This bacterial acyl carrier protein poses a problem of mixed chemistry. One helix exposes a short strip of leucine, valine and methionine, hemmed in by aspartates and glutamates, so a binder has to cover a greasy surface while living beside a lot of negative charge. All structures and effects on binding below are model predictions, and nothing was tested at the bench.

Target sequence: MESLRELKDRIRTLVAEQLGLDVAEVDPEANILDDLGADSLDVVELVMILEDEFDIEVPDEAAEAMRTIADFERYVAKQVA

Starting binder, a 69-residue minibinder with three helices: PSPEERERRREEREQFARLKALQRQLQALGLDLPPELIPSLKKFMSRDPAKGEEAVQEWAAFVERAKRQ

Backbone model:
């Protein structure tokens, strides 16, 4: 069973790859749109990538409520528990 | 995943690729994501393939209008 640390590392790696950032630049408390330079399409693509990677569903309402990478980490951790 | 879920995800990725290509055309015209297209993006996120197709067509129509200006 994957640990919380391993889960967070996978998510941060995927985000860094999607946004063209070094993993060290991915602050989990930074706002993905405001602080990391993503647009709405980047967020949509990230959601689809996470759904595929973890075999989960992220409804639009949940996606709209999540602003930071930490938000995504908490959501995914809850879905795979 | 079920064959139905696999087909849905495939169709979703194809529609998204079309949206992304249209976004690149908007960027080449000097436009960011216009607020007028946010309701269309929400149609895509409803996960209904028919609504996703509507979203793609709305974006395509917007891009064609923008090219004429």
């Amino acid at each position: 069973m994957e640990s919380l640390r391993e889960l967070k590392d996978r998510i941060r790696t995927l985000v860094a790859e999607q946004l063209g950032l070094d993993v060290a630049e991915v602050d989990p408390e930074a706002n993905i749109l405001d602080d990391l330079g993503a647009d709405s399409l980047d967020v949509v693509e990230l959601v689809m990538i996470l759904e595929d990677e973890f075999d989960i569903e992220v409804p639009d309402e949940a996606a709209e409520a999540m602003r930071t990478i930490a938000d995504f980490e908490r959501y995914v951790a809850k879905q795979v528990a | 995943p079920s064959p139905e879920e696999r087909e849905r995800r495939r169709e979703e990725r194809e529609q998204f690729a079309r949206l992304k290509a249209l976004q690149r055309q908007l960027q080449a015209l000097g436009l960011d994501l216009p607020p007028e297209l946010i309701p269309s993006l929400k149609k895509f996120m409803s996960r209904d393939p028919a609504k996703g197709e509507e979203a793609v067509q709305e974006w395509a129509a917007f891009v064609e209008r923008a090219k004429r200006q």

Target residues are always marked as such, and all others belong to the binder. Each trial was compared with the parent sequence, meaning the best design up to that point.

## Trial 1: L41N

L41N made the modelled interaction much weaker. The leucine, on binder helix 2, had rested against target L41 and V44, and with asparagine there the binder had no reliable placement. A polar amide is a poor partner for those aliphatic side chains, so the likely cause was lost hydrophobic burial.

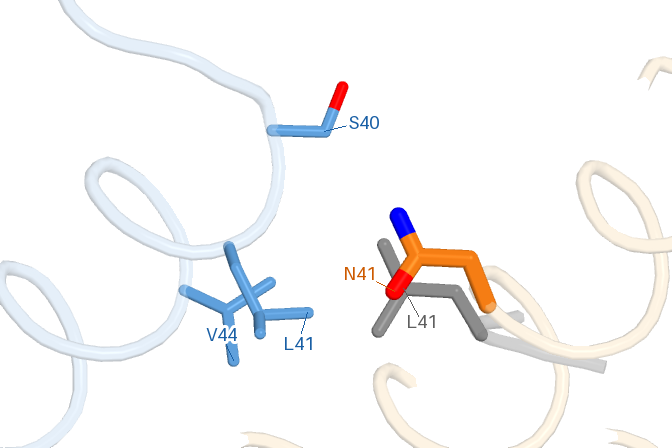
L41N, with the variant overlaid on the earlier pose, showing the old side chain in gray, the new one in orange and target S40, L41 and V44 in blue. These views use one predicted model apiece and draw its polar contacts as dashes; the text goes by what most predictions agree on, which may be fewer bonds.

## Trial 2: R13Q+F16R

R13Q+F16R gave a far poorer predicted binder, with no dependable pose. On helix 1, R13 had formed a salt bridge with target D52, while F16 lay across target L41, V44, E45 and M48. Removing that bridge and pushing a charge onto the greasy strip could each have done harm.

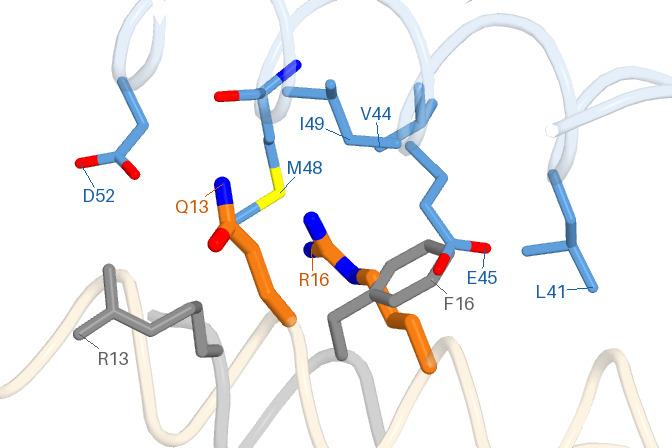
R13Q+F16R with target L41, V44, E45, M48 and D52.

## Trial 3: R9Y+K42R

With R9Y+K42R the modelled interface deteriorated. R9, on helix 1, had bridged target D52 and D55 and hydrogen bonded to the backbone of target I56, whereas tyrosine only grazed target D52. R42 traded the lysine's salt bridge with target E64 for one with target D60, and F16 lost touch with target V44 and M48. Losing the R9 network seems the likelier cause, though it was not isolated.

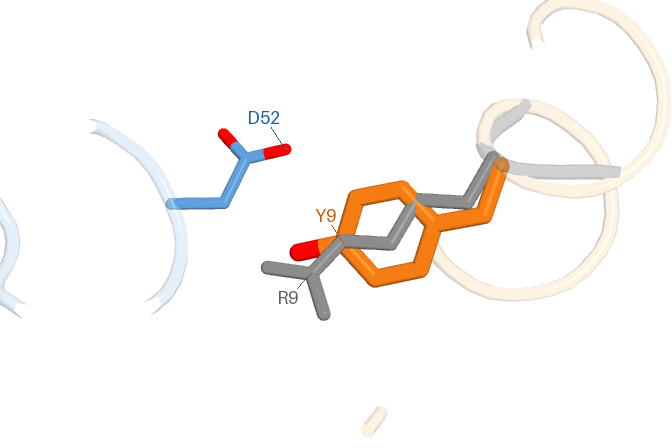
R9Y beside target D52, with the old binder overlaid on the new pose.

## Trial 4: E5F+I38G

E5F+I38G was expected to reduce affinity. Phenylalanine replaced a carboxylate that had sat near target D55 and E57, and leaned on the latter, which looks helpful. However, E12 lost contact with target M48, and L41 with target V44. Position 38 had no lasting target contact either way, but glycine may have loosened helix 2.

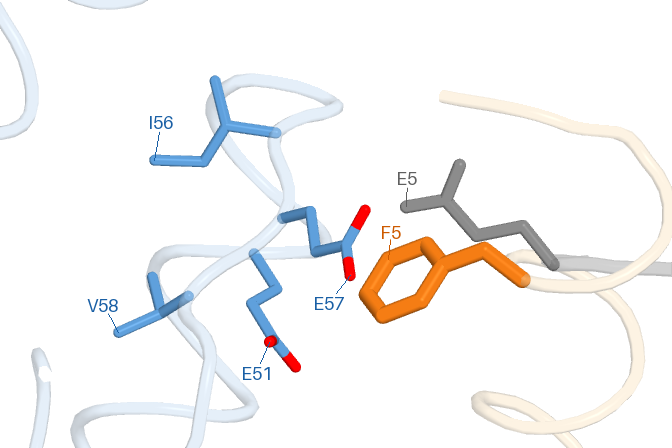
E5F near target E51, I56, E57 and V58, with the old binder overlaid on the new pose.

## Trial 5: R13F+F44Y

The modelled interaction became much weaker with R13F+F44Y, and the pose was uncertain. Phenylalanine at 13 could not replace the salt bridge to target D52. F44, on helix 2, had nestled against target V44 and M48, where a tyrosine hydroxyl might struggle to find a partner. Either swap could have been responsible.

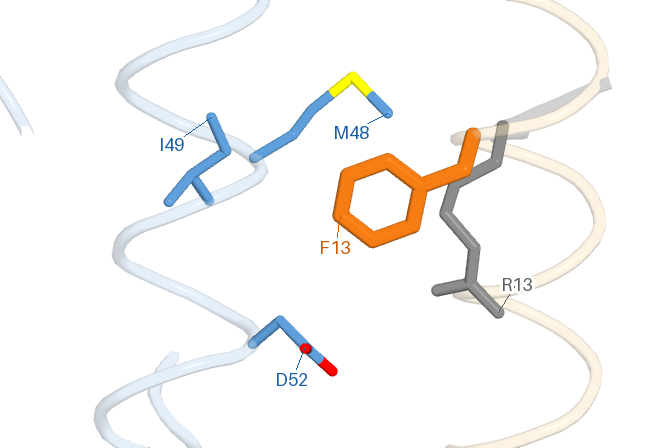
R13F with target M48, I49 and D52.

## Trial 6: R13K+F16M

R13K+F16M was a poorer predicted binder, although both swaps were conservative. Lysine kept the salt bridge to target D52, and methionine reached the same target residues as the ring had. E12 lost its contact with target M48, but the contacts explain little. Perhaps a flexible chain covered the strip less well than a flat ring.

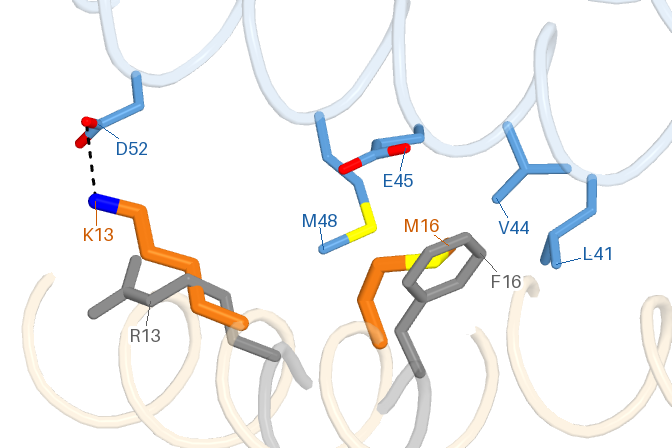
R13K+F16M with target L41, V44, E45, M48 and D52.

## Trial 7: E5I+M45R

E5I+M45R improved the modelled interface and became the parent sequence. M45, on helix 2, had touched target V44 and D60. Arginine kept those contacts and added salt bridges to target D60 and E64, as suits a side chain with a greasy stem and a charged tip. Isoleucine removed the negative charge near target D55 and E57, and R8 now paired with target E57. Both swaps plausibly helped.

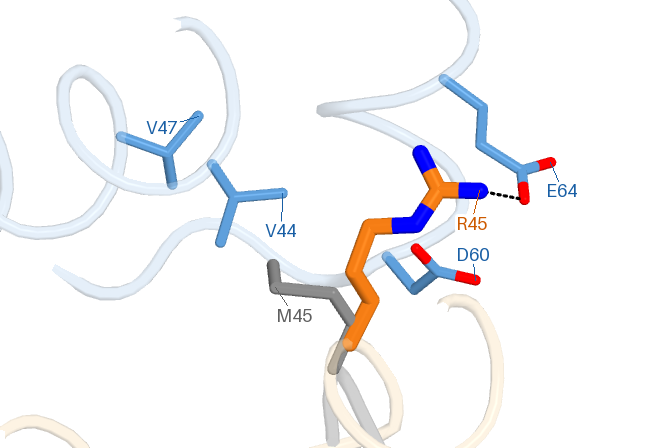
M45R with target V44, V47, D60 and E64.

## Trial 8: F44Y+R47L

F44Y+R47L was expected to reduce affinity sharply, and no trustworthy pose emerged. Leucine removed the loop residue R47's salt bridge to target E51 and its hydrogen bond to the backbone of target V58. F44Y had now featured in two large setbacks, which casts suspicion on a hydroxyl beside target V44 and M48 without proving the case.

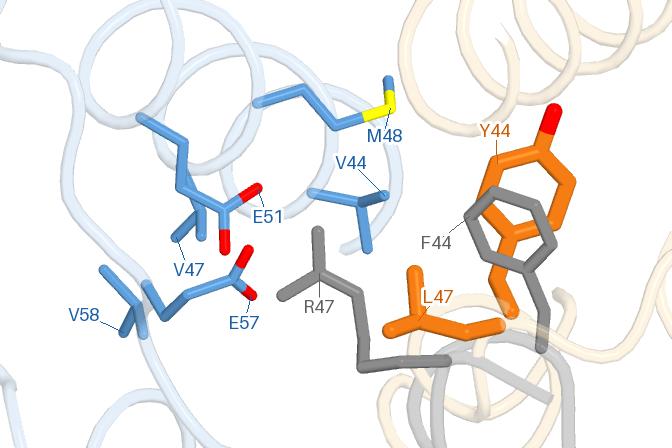
F44Y+R47L with target V44, V47, M48, E51, E57 and V58.

## Trial 9: A17D

A17D strengthened the modelled interaction and was carried forward. Position 17, on helix 1, made no lasting target contact before or after, so the effect was presumably indirect. R13 switched its salt bridge from target D52 to target E45, while R45 gave up its bridge to target E64 and gained a hydrogen bond to the backbone of target V58. The aspartate, one turn from R13, may have helped orient it.

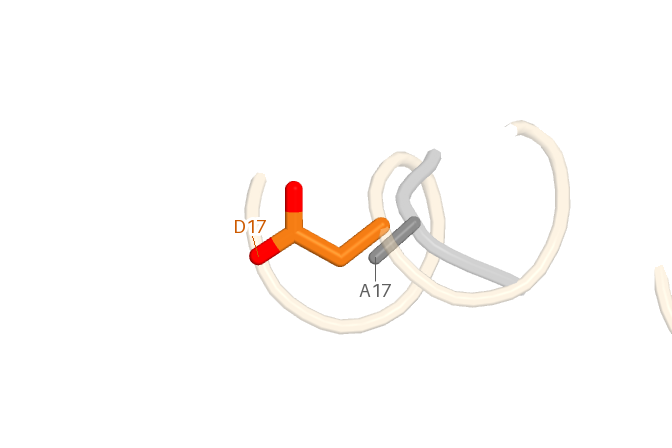
A17D, with no target residue close enough to draw.

## Trial 10: R13E+R45A

The modelled interface deteriorated with R13E+R45A. Glutamate still touched target M48 but could not pair with target E45. Alanine only brushed target D60, losing the salt bridge there, the contact with target V44 and the backbone bond to target V58. Stripping two cations from an interface with so acidic a partner probably explains the result.

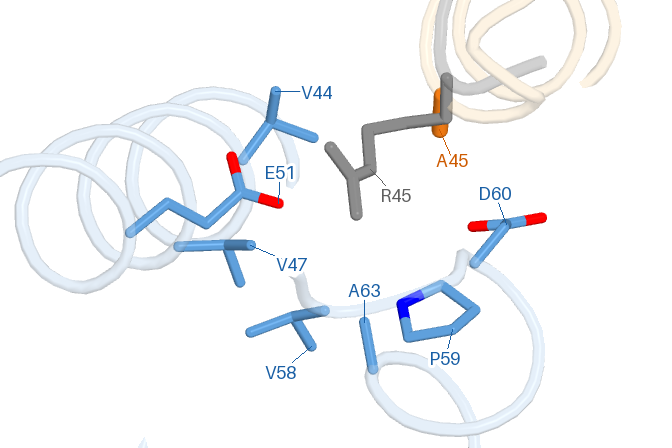
R45A with target V44, V58 and D60 among its neighbours.

## Trial 11: R13H+L33S

R13H+L33S made the modelled interaction weaker. Histidine touched target M48 and hydrogen bonded to target D52, but the salt bridge to target E45 was gone. Serine, in a binder loop, lost the leucine's faint contact with target S40. R9 and R45 also lost backbone bonds to target E51 and V58 respectively, so the cost may have been spread around.

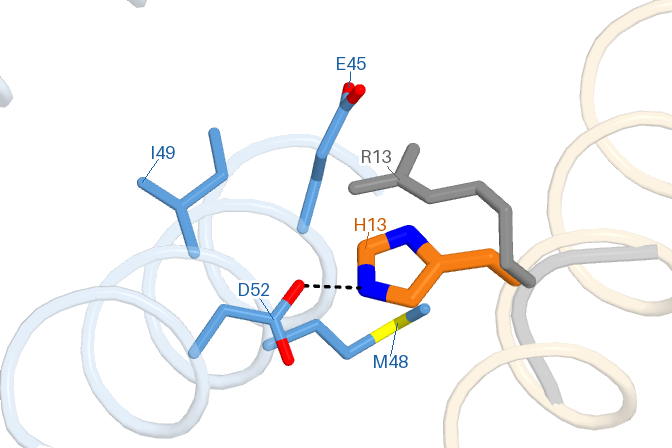
R13H with target E45, M48, I49 and D52.

## Trial 12: R45L+R47E

A poorer predicted binder resulted from R45L+R47E. Leucine lay against target V44, V47 and D60 but could form neither the arginine's salt bridge nor its backbone bond. Glutamate at 47 put negative charge beside target E51 and E57, turning an attraction into a likely repulsion.

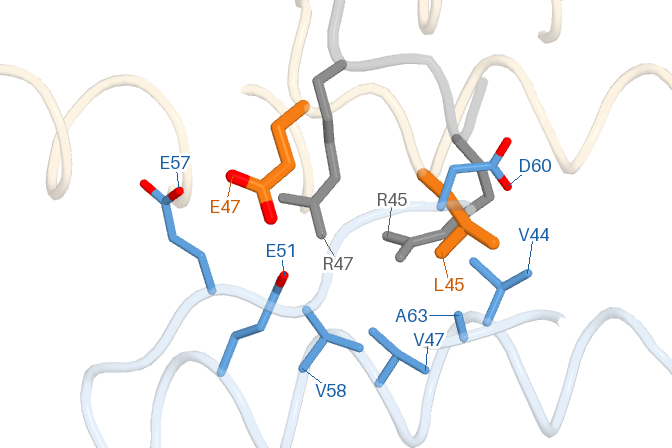
R45L+R47E with target V44, V47, E51, E57, V58 and D60.

## Trial 13: Q57A

Q57A left the modelled interaction essentially unchanged, and the parent sequence stayed. Neither side chain at this helix 3 position engaged the target, and a new contact between K20 and target L41 made no evident difference.

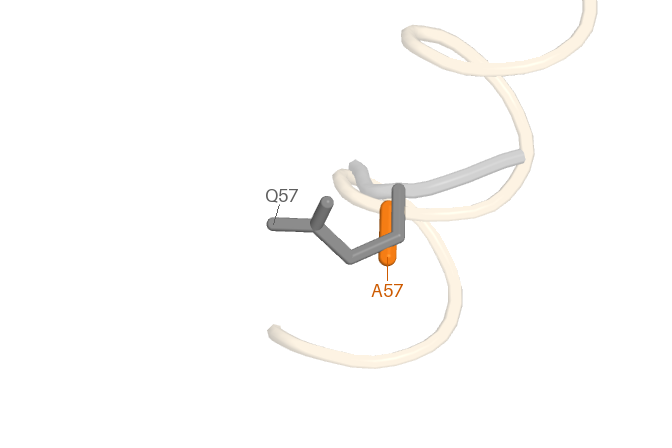
Q57A, which has no target residue near enough to show.

## Trial 14: P1I+L19M

P1I+L19M was expected to reduce affinity. The terminal proline had rested on target D55, which isoleucine only skimmed. Position 19 stayed at the fringe of target L41 with either side chain, and E12 lost contact with target M48. These small changes do not clearly account for the outcome.

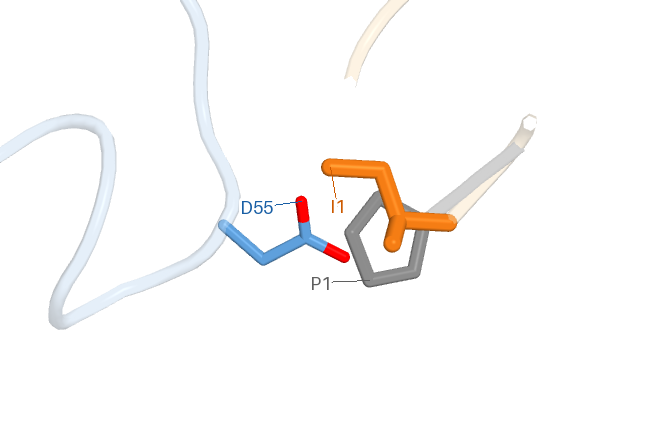
P1I beside target D55.

## Trial 15: R47G+K51L

With R47G+K51L the modelled interaction got stronger, and this became the parent sequence. Glycine gave up the salt bridge to target E51 and the backbone bond to target V58, while position 51, on helix 3, stayed clear of the target. L41 also lost contact with target L41. The contacts therefore do not explain the gain. Glycine may have eased the loop, or leucine steadied the helix, but the R47 bridge was evidently dispensable here.

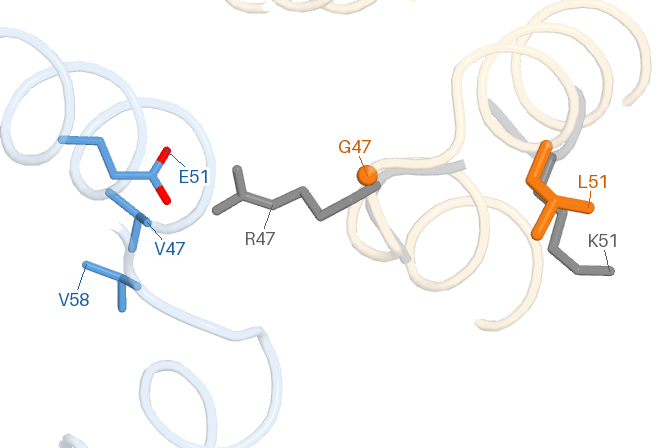
R47G+K51L with target V47, E51 and V58.

## Trial 16: F16M+R45Y

F16M+R45Y produced a much poorer predicted binder with no credible placement. It removed both the ring covering the greasy strip and the arginine that engaged target V44, V58 and D60. F16M had left a pose intact in trial 6, so tyrosine, or the combination, may have been the larger problem.

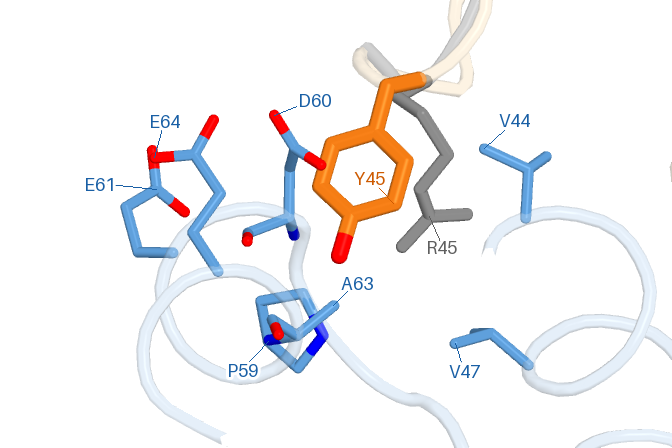
R45Y near target V44, V47, D60 and E64, with the variant overlaid on the earlier pose.

## Trial 17: L19E+R45N

The modelled interface deteriorated severely with L19E+R45N, leaving the pose unresolved. Glutamate brought a negative charge to the edge of target L41. Asparagine, short and neutral, probably could not span from target V44 to D60 as arginine had. Their separate shares are unknown.

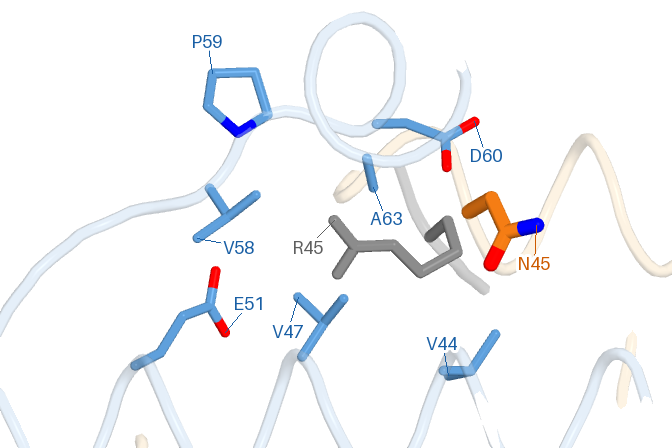
R45N near target V44, V58 and D60, with the variant overlaid on the earlier pose.

## Trial 18: E12Q+P39R

E12Q+P39R was expected to enhance affinity and was kept. Glutamine preserved the helix 1 contact with target M48 while removing a negative charge near target E51. Position 39 did not engage the target, although arginine there could have helped through overall charge or the shape of helix 2. L41 regained contact with target L41, and R8 lost its bridge to target E57. Relief of repulsion is a reasonable reading, though neither swap was tried alone.

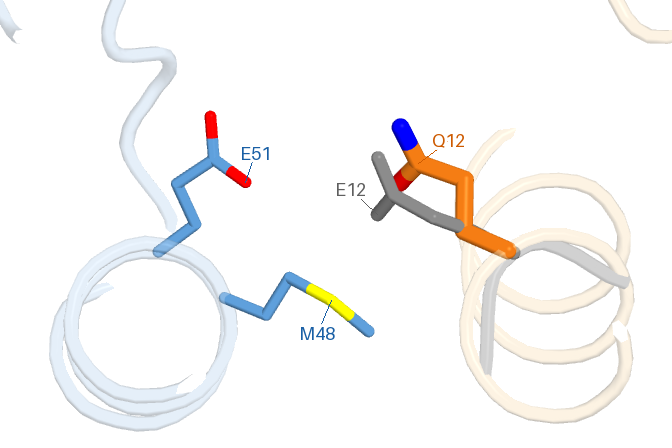
E12Q with target M48 and E51.

## Trial 19: K42N+W59Y

K42N+W59Y left the modelled interaction far weaker. K42 had bridged target D60 and E64, which asparagine scarcely reached. On helix 3, W59 had pressed against target L41, and the smaller tyrosine only grazed it. R9 and Q23 also lost hydrogen bonds, to target I56 and D39 respectively. Charge pairing and hydrophobic cover probably suffered together.

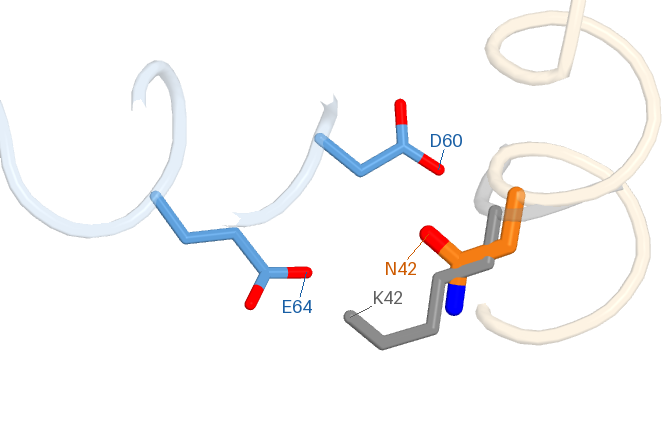
K42N with target D60 and E64.

## What this target wants

The best design was the one from trial 18, carrying E5I+E12Q+A17D+P39R+M45R+R47G+K51L. It was a far better predicted binder than the start, with a confidently modelled interface.

Final sequence: PSPEIRERRREQREQFDRLKALQRQLQALGLDLPPELIRSLKKFRSGDPALGEEAVQEWAAFVERAKRQ

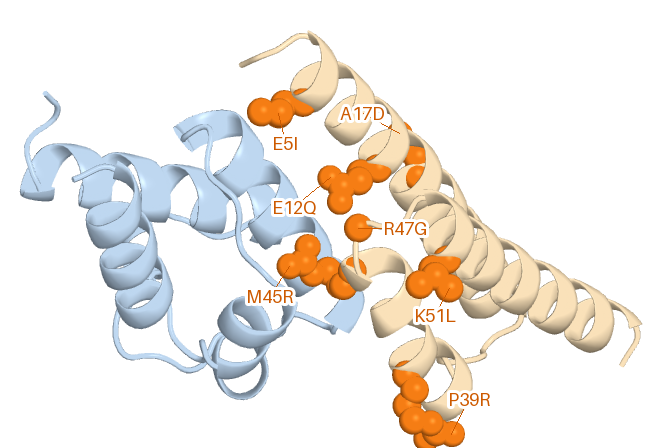
The final complex, with the target in pale blue, the binder in pale orange and side chains that differ from the start as orange spheres.

The predictions favor a hydrophobic centre, with F16, L41, F44 and W59 covering target L41, V44 and M48. Around it they favor long cationic side chains: R9 for target D52 and D55, K20 for target D42, K42 for target D60 and E64, and R45 reaching past target V44 to D60. Arginine also looks preferable at 13, beside target M48, since every variant replacing it fared worse, although its salt bridge did not persist in the final design. Neutral amides suit the margins, with Q12 against target M48 and Q23 bonding to target D39.

They disfavor polar or smaller residues in the centre, loss of the cations at 9, 42 and 45, and carboxylates facing the target's acids, as at 5, 12 and 47. Charge alone is an incomplete guide, because designs that added D17 or gave up R47 improved in the model. Most swaps came in pairs, so the overall pattern is firmer than the case for most individual positions.